Interviewer: The binder covers a surface of helices, strands and loops on a phosphoribosyltransferase domain-containing protein from a Candidatus Woesearchaeota archaeon.

The target sequence, possibly a single domain, is: MKLFSLEKVYNDTAELFLNIHESKYFPNVIGSVYRGGCSIIAPTIIDLYKAVGHNDFYHTSFKASSYNRPGERKKVQFEGLGSLKERIRDTDKVLILEDIIDEGRTFERIMQELRLVSNSVRFAVLYWRKDKNENNLVPDYYVEEVDDWINFPHEISDLADENLDLIQLKGGPWVEIAGLLRKEKNKRIA

The starting 64-residue minibinder is: GMTKAEQERQIALGLLVSAASLVKLADWNREQDGEDSEGVAFLRRHYREVLREYRAFMRAVAAS

Co-folded model of the target and the binder:
Amino acid sequence: MKLFSLEKVYNDTAELFLNIHESKYFPNVIGSVYRGGCSIIAPTIIDLYKAVGHNDFYHTSFKASSYNRPGERKKVQFEGLGSLKERIRDTDKVLILEDIIDEGRTFERIMQELRLVSNSVRFAVLYWRKDKNENNLVPDYYVEEVDDWINFPHEISDLADENLDLIQLKGGPWVEIAGLLRKEKNKRIA
Amino acid sequence: GMTKAEQERQIALGLLVSAASLVKLADWNREQDGEDSEGVAFLRRHYREVLREYRAFMRAVAAS
Repeated sequence: MKLFSLEKVYNDTAELFLNIHESKYFPNVIGSVYRGGCSIIAPTIIDLYKAVGHNDFYHTSFKASSYNRPGERKKVQFEGLGSLKERIRDTDKVLILEDIIDEGRTFERIMQELRLVSNSVRFAVLYWRKDKNENNLVPDYYVEEVDDWINFPHEISDLADENLDLIQLKGGPWVEIAGLLRKEKNKRIA
Repeated sequence: GMTKAEQERQIALGLLVSAASLVKLADWNREQDGEDSEGVAFLRRHYREVLREYRAFMRAVAAS
């Protein structure tokens, strides 16, 4: 089992963006796969696209889960993918964000579903367990091939203290989140 | 390596960062589709799920 820090995940997300940007892919639709694709990756990639002047896109999130029943083939269930598919036009450029590909079954099913509605679908991950891959599909972008379990006990701040003050001004759950993040940062730093 | 206490702190922080990410995504989805959209509902439901996991984790740590 290998533990990746929040700092590594954040820096790898920046590298992932550079790879996508160097290929000149500017999506109209960005989908993030819950949970791994939504934590750090999606908000960072979206902020970076906006920072380089690409603001005209729709983003949303969905869940893909693999299940086995005794005596049955592994199945993938989706939550929220239908709504994303209804939003996509066949001329849209779609980018899907995920943290890691293990066996590749959810990756395969996501690509199958989205290619029914778009002529341009690309899949970006941080980490690819190529050795566990059960299909011939290759992600369009990846940062690192990994051969072990990845875990996220996290200890970086990708939110500086001044940014936490600005976040608190948004109100609602942001006040609670900013307070909790500040407490956790202070424990690490002290 | 890492002590048990340090591992527990890192897990707690990771859950909070995940919650923060989901709230940020929900806010952006709200700007696109409005308060009542399915995307906002999805992100807020899972934000609450992550916070429940955080609270359950912290209770387990306190009980040990």

How do they meet?

Designer: Two binder helices lie against the target, making both nonpolar and polar contacts. All structures and binding effects here are computed, not measured. Each mutant is built on and compared with the current lead, initially the starting design.

Interviewer: Does the binder's Trp28→Phe mutant bind more tightly than the current lead?

Designer: No, it is predicted to bind about as tightly, so the lead stays. On the first helix, the smaller ring keeps target Ile46 and trades Pro43 and Asp47 for Lys50, Phe57 and His59. Binder Asn29 loses its hydrogen bond to target Thr60. The gains and losses may balance.

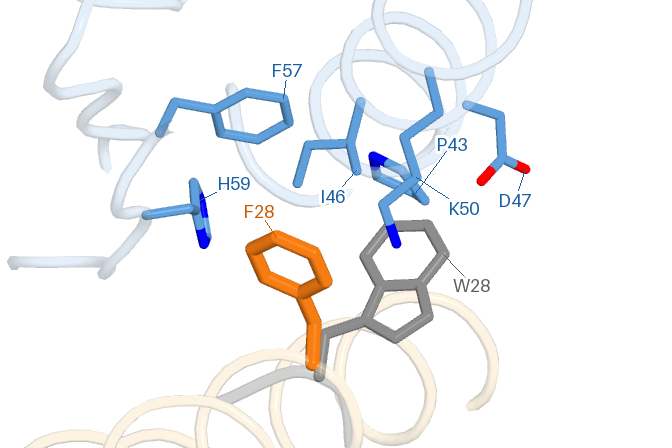
Trp28→Phe, with the old side chain gray, the new one orange, and target residues including Ile46 and Phe57 blue. Only one of the repeated predictions is pictured each time, with dashes for its possible hydrogen bonds; only those that persist from model to model count as bonds in the text.

Interviewer: How do Ala20→Arg and Arg55→Pro affect the bound state?

Designer: It is strongly destabilised in the prediction. Ala20 grazes target Trp174 and Ile177, whereas arginine finds no lasting partner. Proline removes the salt bridge from binder position 55 to target Glu176 and may distort the second helix. The binder shifts, and either replacement could be responsible.

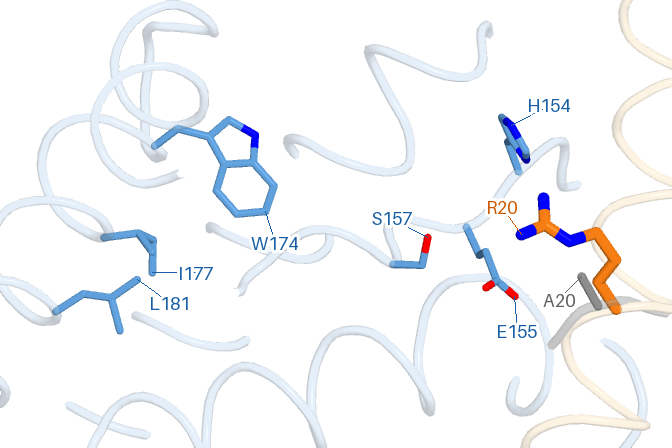
Ala20→Arg, with target Trp174 and Ile177.

Interviewer: Are Arg9→Gln and Phe42→Tyr bad news for binding?

Designer: Yes, predicted binding suffers. Gln9 gives up arginine's contacts with target Lys187 and Arg188. Tyr42 keeps the ring's neighbours and adds a hydrogen bond to the backbone of target Lys63, but the binder moves. These contacts don't clearly explain the decline.

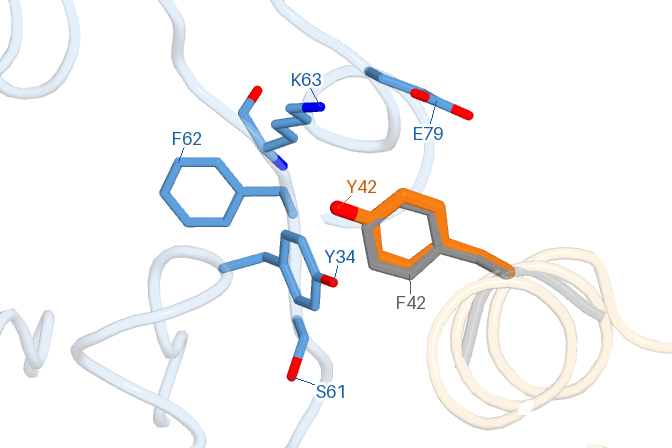
Phe42→Tyr, with the old binder overlaid on the new pose beside target Tyr34, Phe62 and Lys63.

Interviewer: Verdict on Lys24→Leu with Gln32→Thr?

Designer: Highly detrimental, by prediction. In the lead, Lys24 forms a salt bridge with target Asp47, and Gln32 hydrogen-bonds to the backbone of target His59. Leucine has no charge and threonine has less reach, which could matter, but the mutant cannot be placed reliably enough to read its contacts.

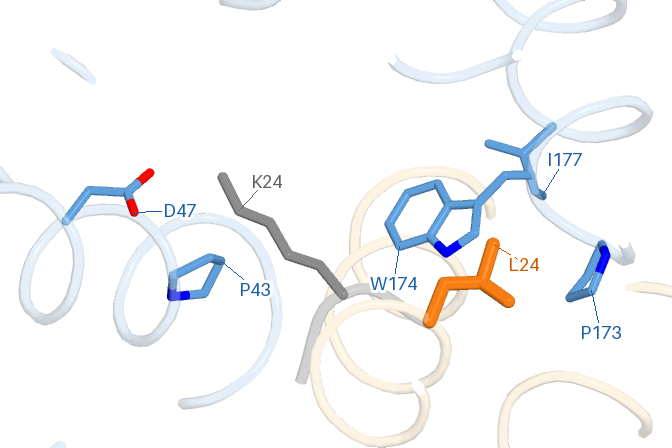
Lys24→Leu, superimposed on the earlier pose near target Pro43, Asp47 and Trp174.

Interviewer: Does Lys24→Tyr with Leu25→Asp give tighter binding?

Designer: No, it is predicted to be far weaker, and the binder's placement is uncertain. Tyrosine cannot keep the salt bridge to target Asp47, while aspartate puts a charge where leucine rests against target Cys38, Ala42 and Pro43. Burying that charge is probably costly, though the effects aren't separated.

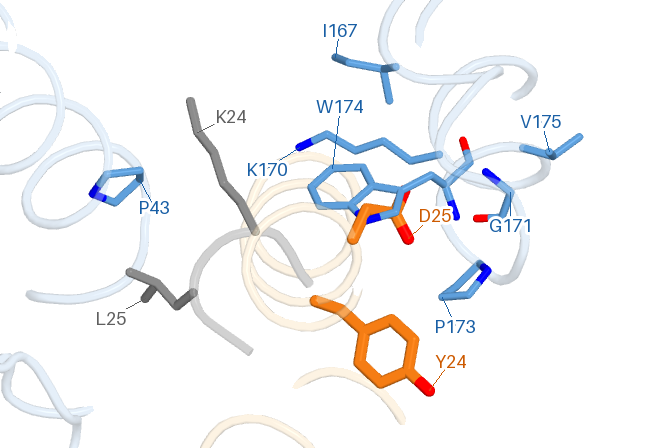
Lys24→Tyr and Leu25→Asp, superimposed on the earlier pose near target Pro43, Pro173 and Trp174.

Interviewer: What does Gln10→Glu do to the bound state?

Designer: Its modelled stability is essentially unaltered, so glutamine stays. On the first helix, Gln10 touches target Pro153 and His154 and hydrogen-bonds to Glu155. Glutamate keeps the Pro153 contact and bonds to the backbone of target Leu6 instead, apparently an even exchange.

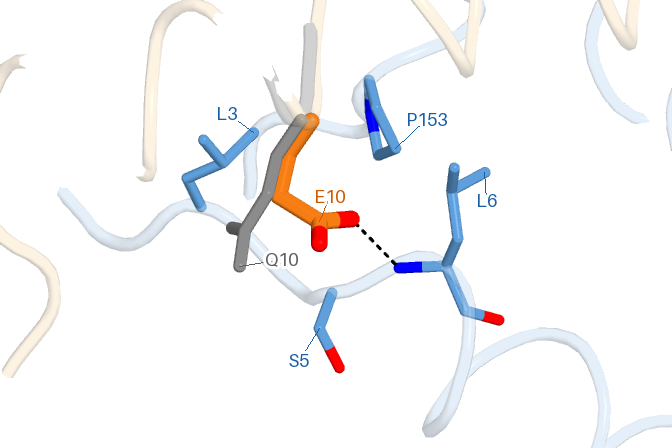
Gln10→Glu, with the old binder overlaid on the new pose beside target Leu6 and Pro153.

Interviewer: Do Gln32→Tyr and His46→Phe hurt binding?

Designer: Yes, predicted binding suffers badly. Binder position 32 switches its hydrogen bond from the backbone of target His59 to that of Asn55. Phe46 keeps histidine's contact with target Tyr34 and adds Phe62 and Lys63, but binder Phe42 loses target Tyr34 and Ser61. The neighbouring rings may compete for room.

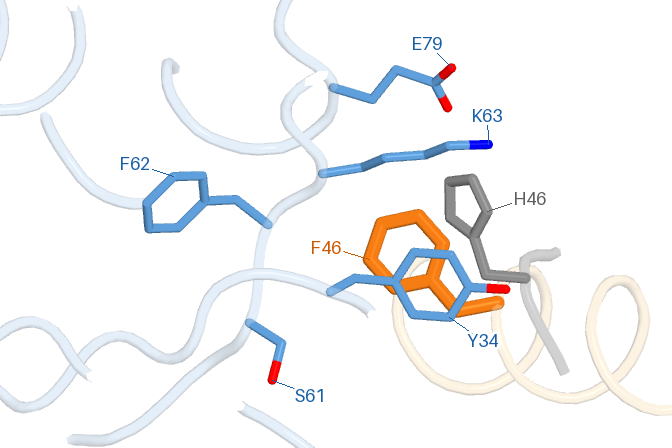
His46→Phe, with target Tyr34, Phe62 and Lys63.

Interviewer: Your verdict on Leu22→Ala with Asn29→Phe?

Designer: Strongly detrimental in the prediction, with no dependable bound arrangement. Leu22 lies against target Tyr34 and Cys38, and Asn29 hydrogen-bonds to target Thr60. Alanine offers less packing surface and the phenyl ring cannot make that bond, so both may contribute.

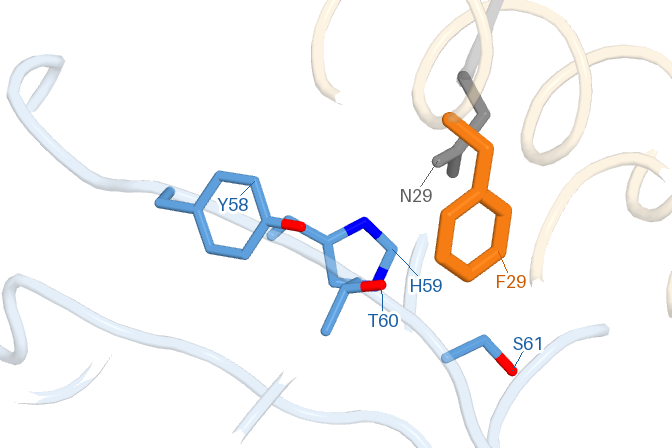
Asn29→Phe, with target Tyr58, His59 and Thr60.

Interviewer: Does the Gln10→Met mutant bind more tightly?

Designer: No, it is expected to bind less tightly. Methionine only brushes target Leu6, giving up glutamine's contacts with target Pro153, His154 and Glu155, and the binder shifts. Since glutamate is tolerated, this position seems to prefer a side chain that can hydrogen-bond.

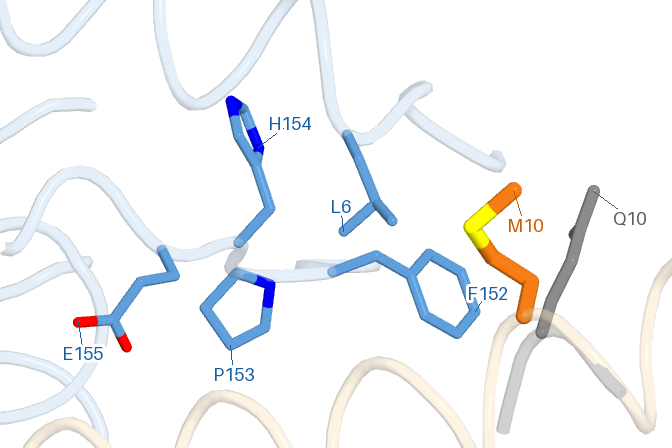
Gln10→Met, with target Leu6, Pro153 and Glu155.

Interviewer: How would you characterise the bound state with Ala19→Tyr and Leu25→Gln?

Designer: It is predicted to be destabilised. Ala19 skims target Ile177, while tyrosine finds no steady contact. Gln25 trades leucine's nonpolar packing for hydrogen bonds to target Ser61 and the Cys38 backbone, plus contact with His59. The binder shifts, and its Lys24 loses the salt bridge to target Asp47. The new bonds apparently don't repay those losses.

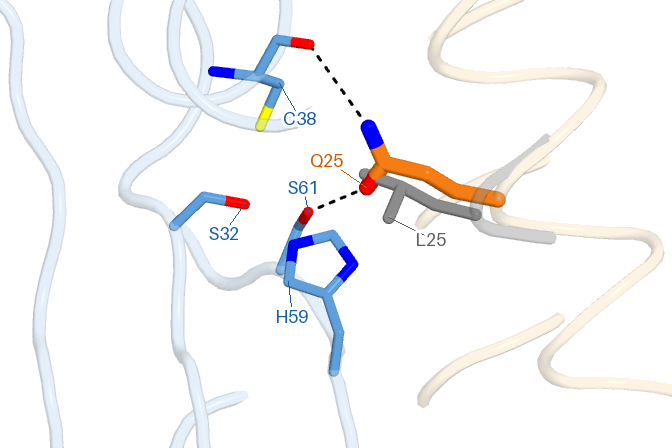
Leu25→Gln, with the old binder overlaid on the new pose beside target Cys38, His59 and Ser61.

Interviewer: Is Asn29→Gln bad news for binding?

Designer: No, good news: predicted binding rises, and this mutant becomes the current lead. Late in the first helix, glutamine keeps asparagine's hydrogen bond to target Thr60, nestles against that residue and also bonds to target Tyr58. Its extra methylene plausibly helps the amide reach this strand, although binder Leu22 loses touch with target Cys38.

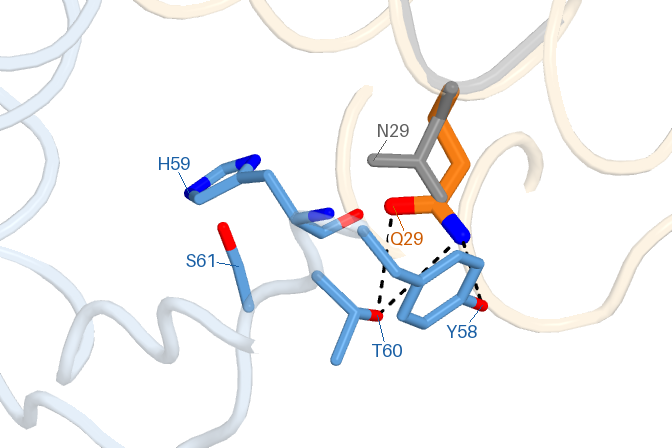
Asn29→Gln, with target Tyr58 and Thr60.

Interviewer: Verdict on Leu16→Met with Asp33→Asn?

Designer: Detrimental, as modelled. Methionine loses leucine's packing against target Leu180 and Leu181. Asn33 hydrogen-bonds to target Tyr58 and Arg87 but, being neutral, cannot keep aspartate's salt bridge to Arg87. Either loss could explain the result.

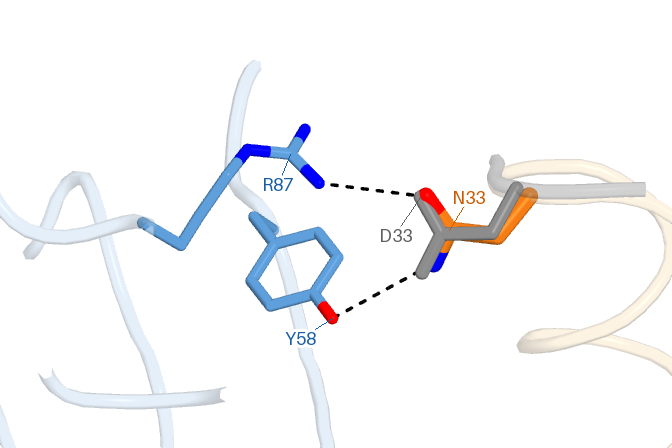
Asp33→Asn, with target Tyr58 and Arg87.

Interviewer: With Arg9→Glu and Ala56→Ile, does the binder hold more tightly?

Designer: No, about as tightly in the prediction, and neither is kept. Glutamate removes a positive charge near target Arg188 but also loses the contact with it, perhaps cancelling any benefit. Binder position 56, on the second helix, has no stable target contact with either side chain.

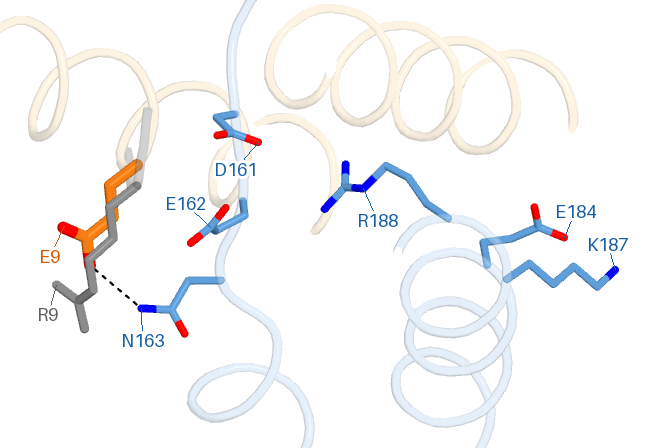
Arg9→Glu, with target Asp161, Lys187 and Arg188.

Interviewer: What is the impact of Gly14→Tyr and Leu43→Tyr on the bound state?

Designer: It is predicted to be stabilised, and both join Gln29 in the current lead. Gly14 hardly reaches the target, whereas Tyr14 lies against target Leu6, Ser39, Phe152 and Pro153, apparently filling spare room. On the second helix, Tyr43 keeps leucine's contact with target Ser61 and adds hydrogen bonds to its side chain and backbone. The binder shifts, and its Glu49 loses a hydrogen bond to target Tyr34. Neither tyrosine can be credited alone.

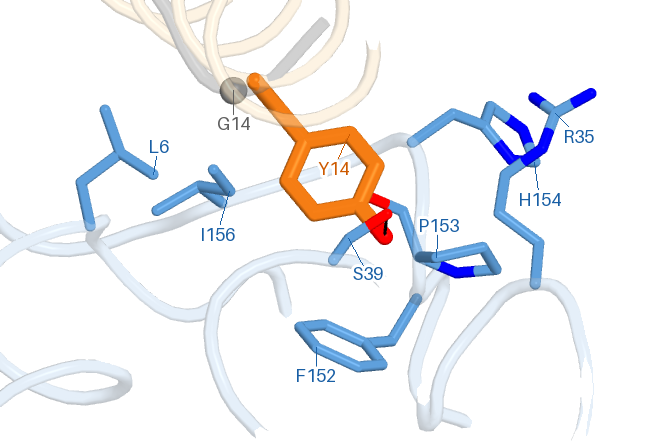
Gly14→Tyr, with target Leu6, Ser39, Phe152 and Pro153.

Interviewer: Are Ser21→Lys and Val50→Ile bad news?

Designer: Yes, computed binding suffers. Lys21 gains a salt bridge to target Asp158 but loses serine's hydrogen bond to the backbone of target Ile40. Ile50 meets target Tyr34 and Arg35 more fully than valine does. Meanwhile, binder Val17 and Leu25 lose target Ile40 and Ala42 respectively, suggesting that the long lysine may disturb the first helix's fit.

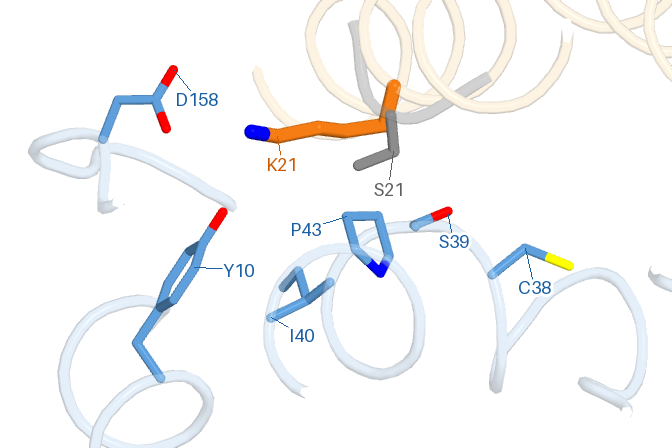
Ser21→Lys, with target Ser39, Ile40, Pro43 and Asp158.

Interviewer: Verdict on Trp28→Phe, now in this lead?

Designer: Neutral by prediction, so tryptophan stays. Here it touches target Ile46, and phenylalanine keeps that contact while adding target Phe57 and His59. Either aromatic ring seems adequate for this patch.

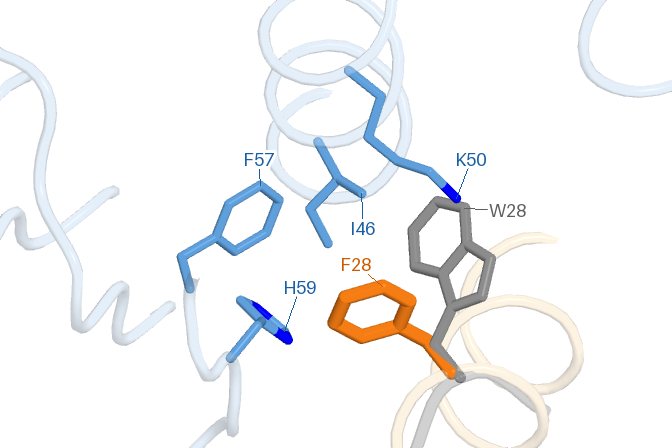
Trp28→Phe, with the old binder overlaid on the new pose beside target Ile46, Phe57 and His59.

Interviewer: Does the Leu25→Ala mutant bind more tightly than the current lead?

Designer: No, it is predicted to bind far less tightly. Leucine sits among target Cys38, Ala42, Pro43 and His59, and alanine holds none of them. Binder Val17 and Ser21 also lose target Ile40, with the serine bonding to the backbone of target Ser39 instead. This lone replacement suggests that Leu25 is a hydrophobic anchor, consistent with the poorer mutants carrying aspartate or glutamine there.

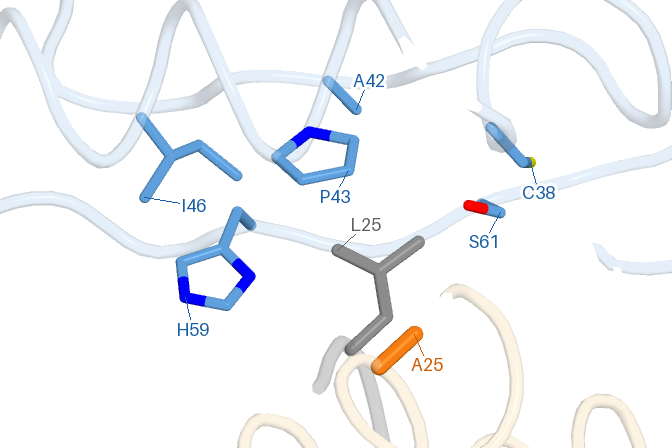
Leu25→Ala, with target Cys38, Ala42, Pro43 and His59.

Interviewer: Which design comes out best overall?

Designer: The predictions favor the one carrying Gly14→Tyr, Asn29→Gln and Leu43→Tyr. It ranks above the start, and its interface is modelled with confidence.

Its sequence is: GMTKAEQERQIALYLLVSAASLVKLADWQREQDGEDSEGVAFYRRHYREVLREYRAFMRAVAAS

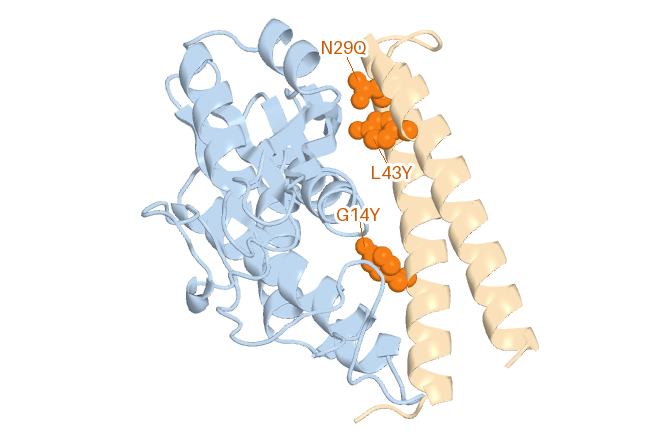
The final complex, with the target pale blue, the binder pale orange and the side chains that differ from the start as orange spheres.

Interviewer: What does this target want from a binder?

Designer: The predictions most clearly favor a bulky hydrophobic side chain like leucine at binder position 25, and glutamine at 29 to reach target Tyr58 and Thr60. They favor tyrosines at 14 and 43 as a pair, one packing near target Phe152 and the other bonding to target Ser61. Binder position 10 seems to prefer a hydrogen-bonding residue, while 28 accepts tryptophan or phenylalanine.

Less certainly, because the evidence comes from paired replacements, they favor keeping the binder's small Ser21 against the target backbone, and its charged Lys24 and Asp33 opposite target Asp47 and Arg87. The same caution applies to keeping binder Leu22, Phe42 and His46 around target Tyr34, and binder Gln32 beside target His59.

They argue against shrinking binder Leu25, probably against making it polar, and against adding a hydrogen bond or salt bridge at the expense of the surrounding fit.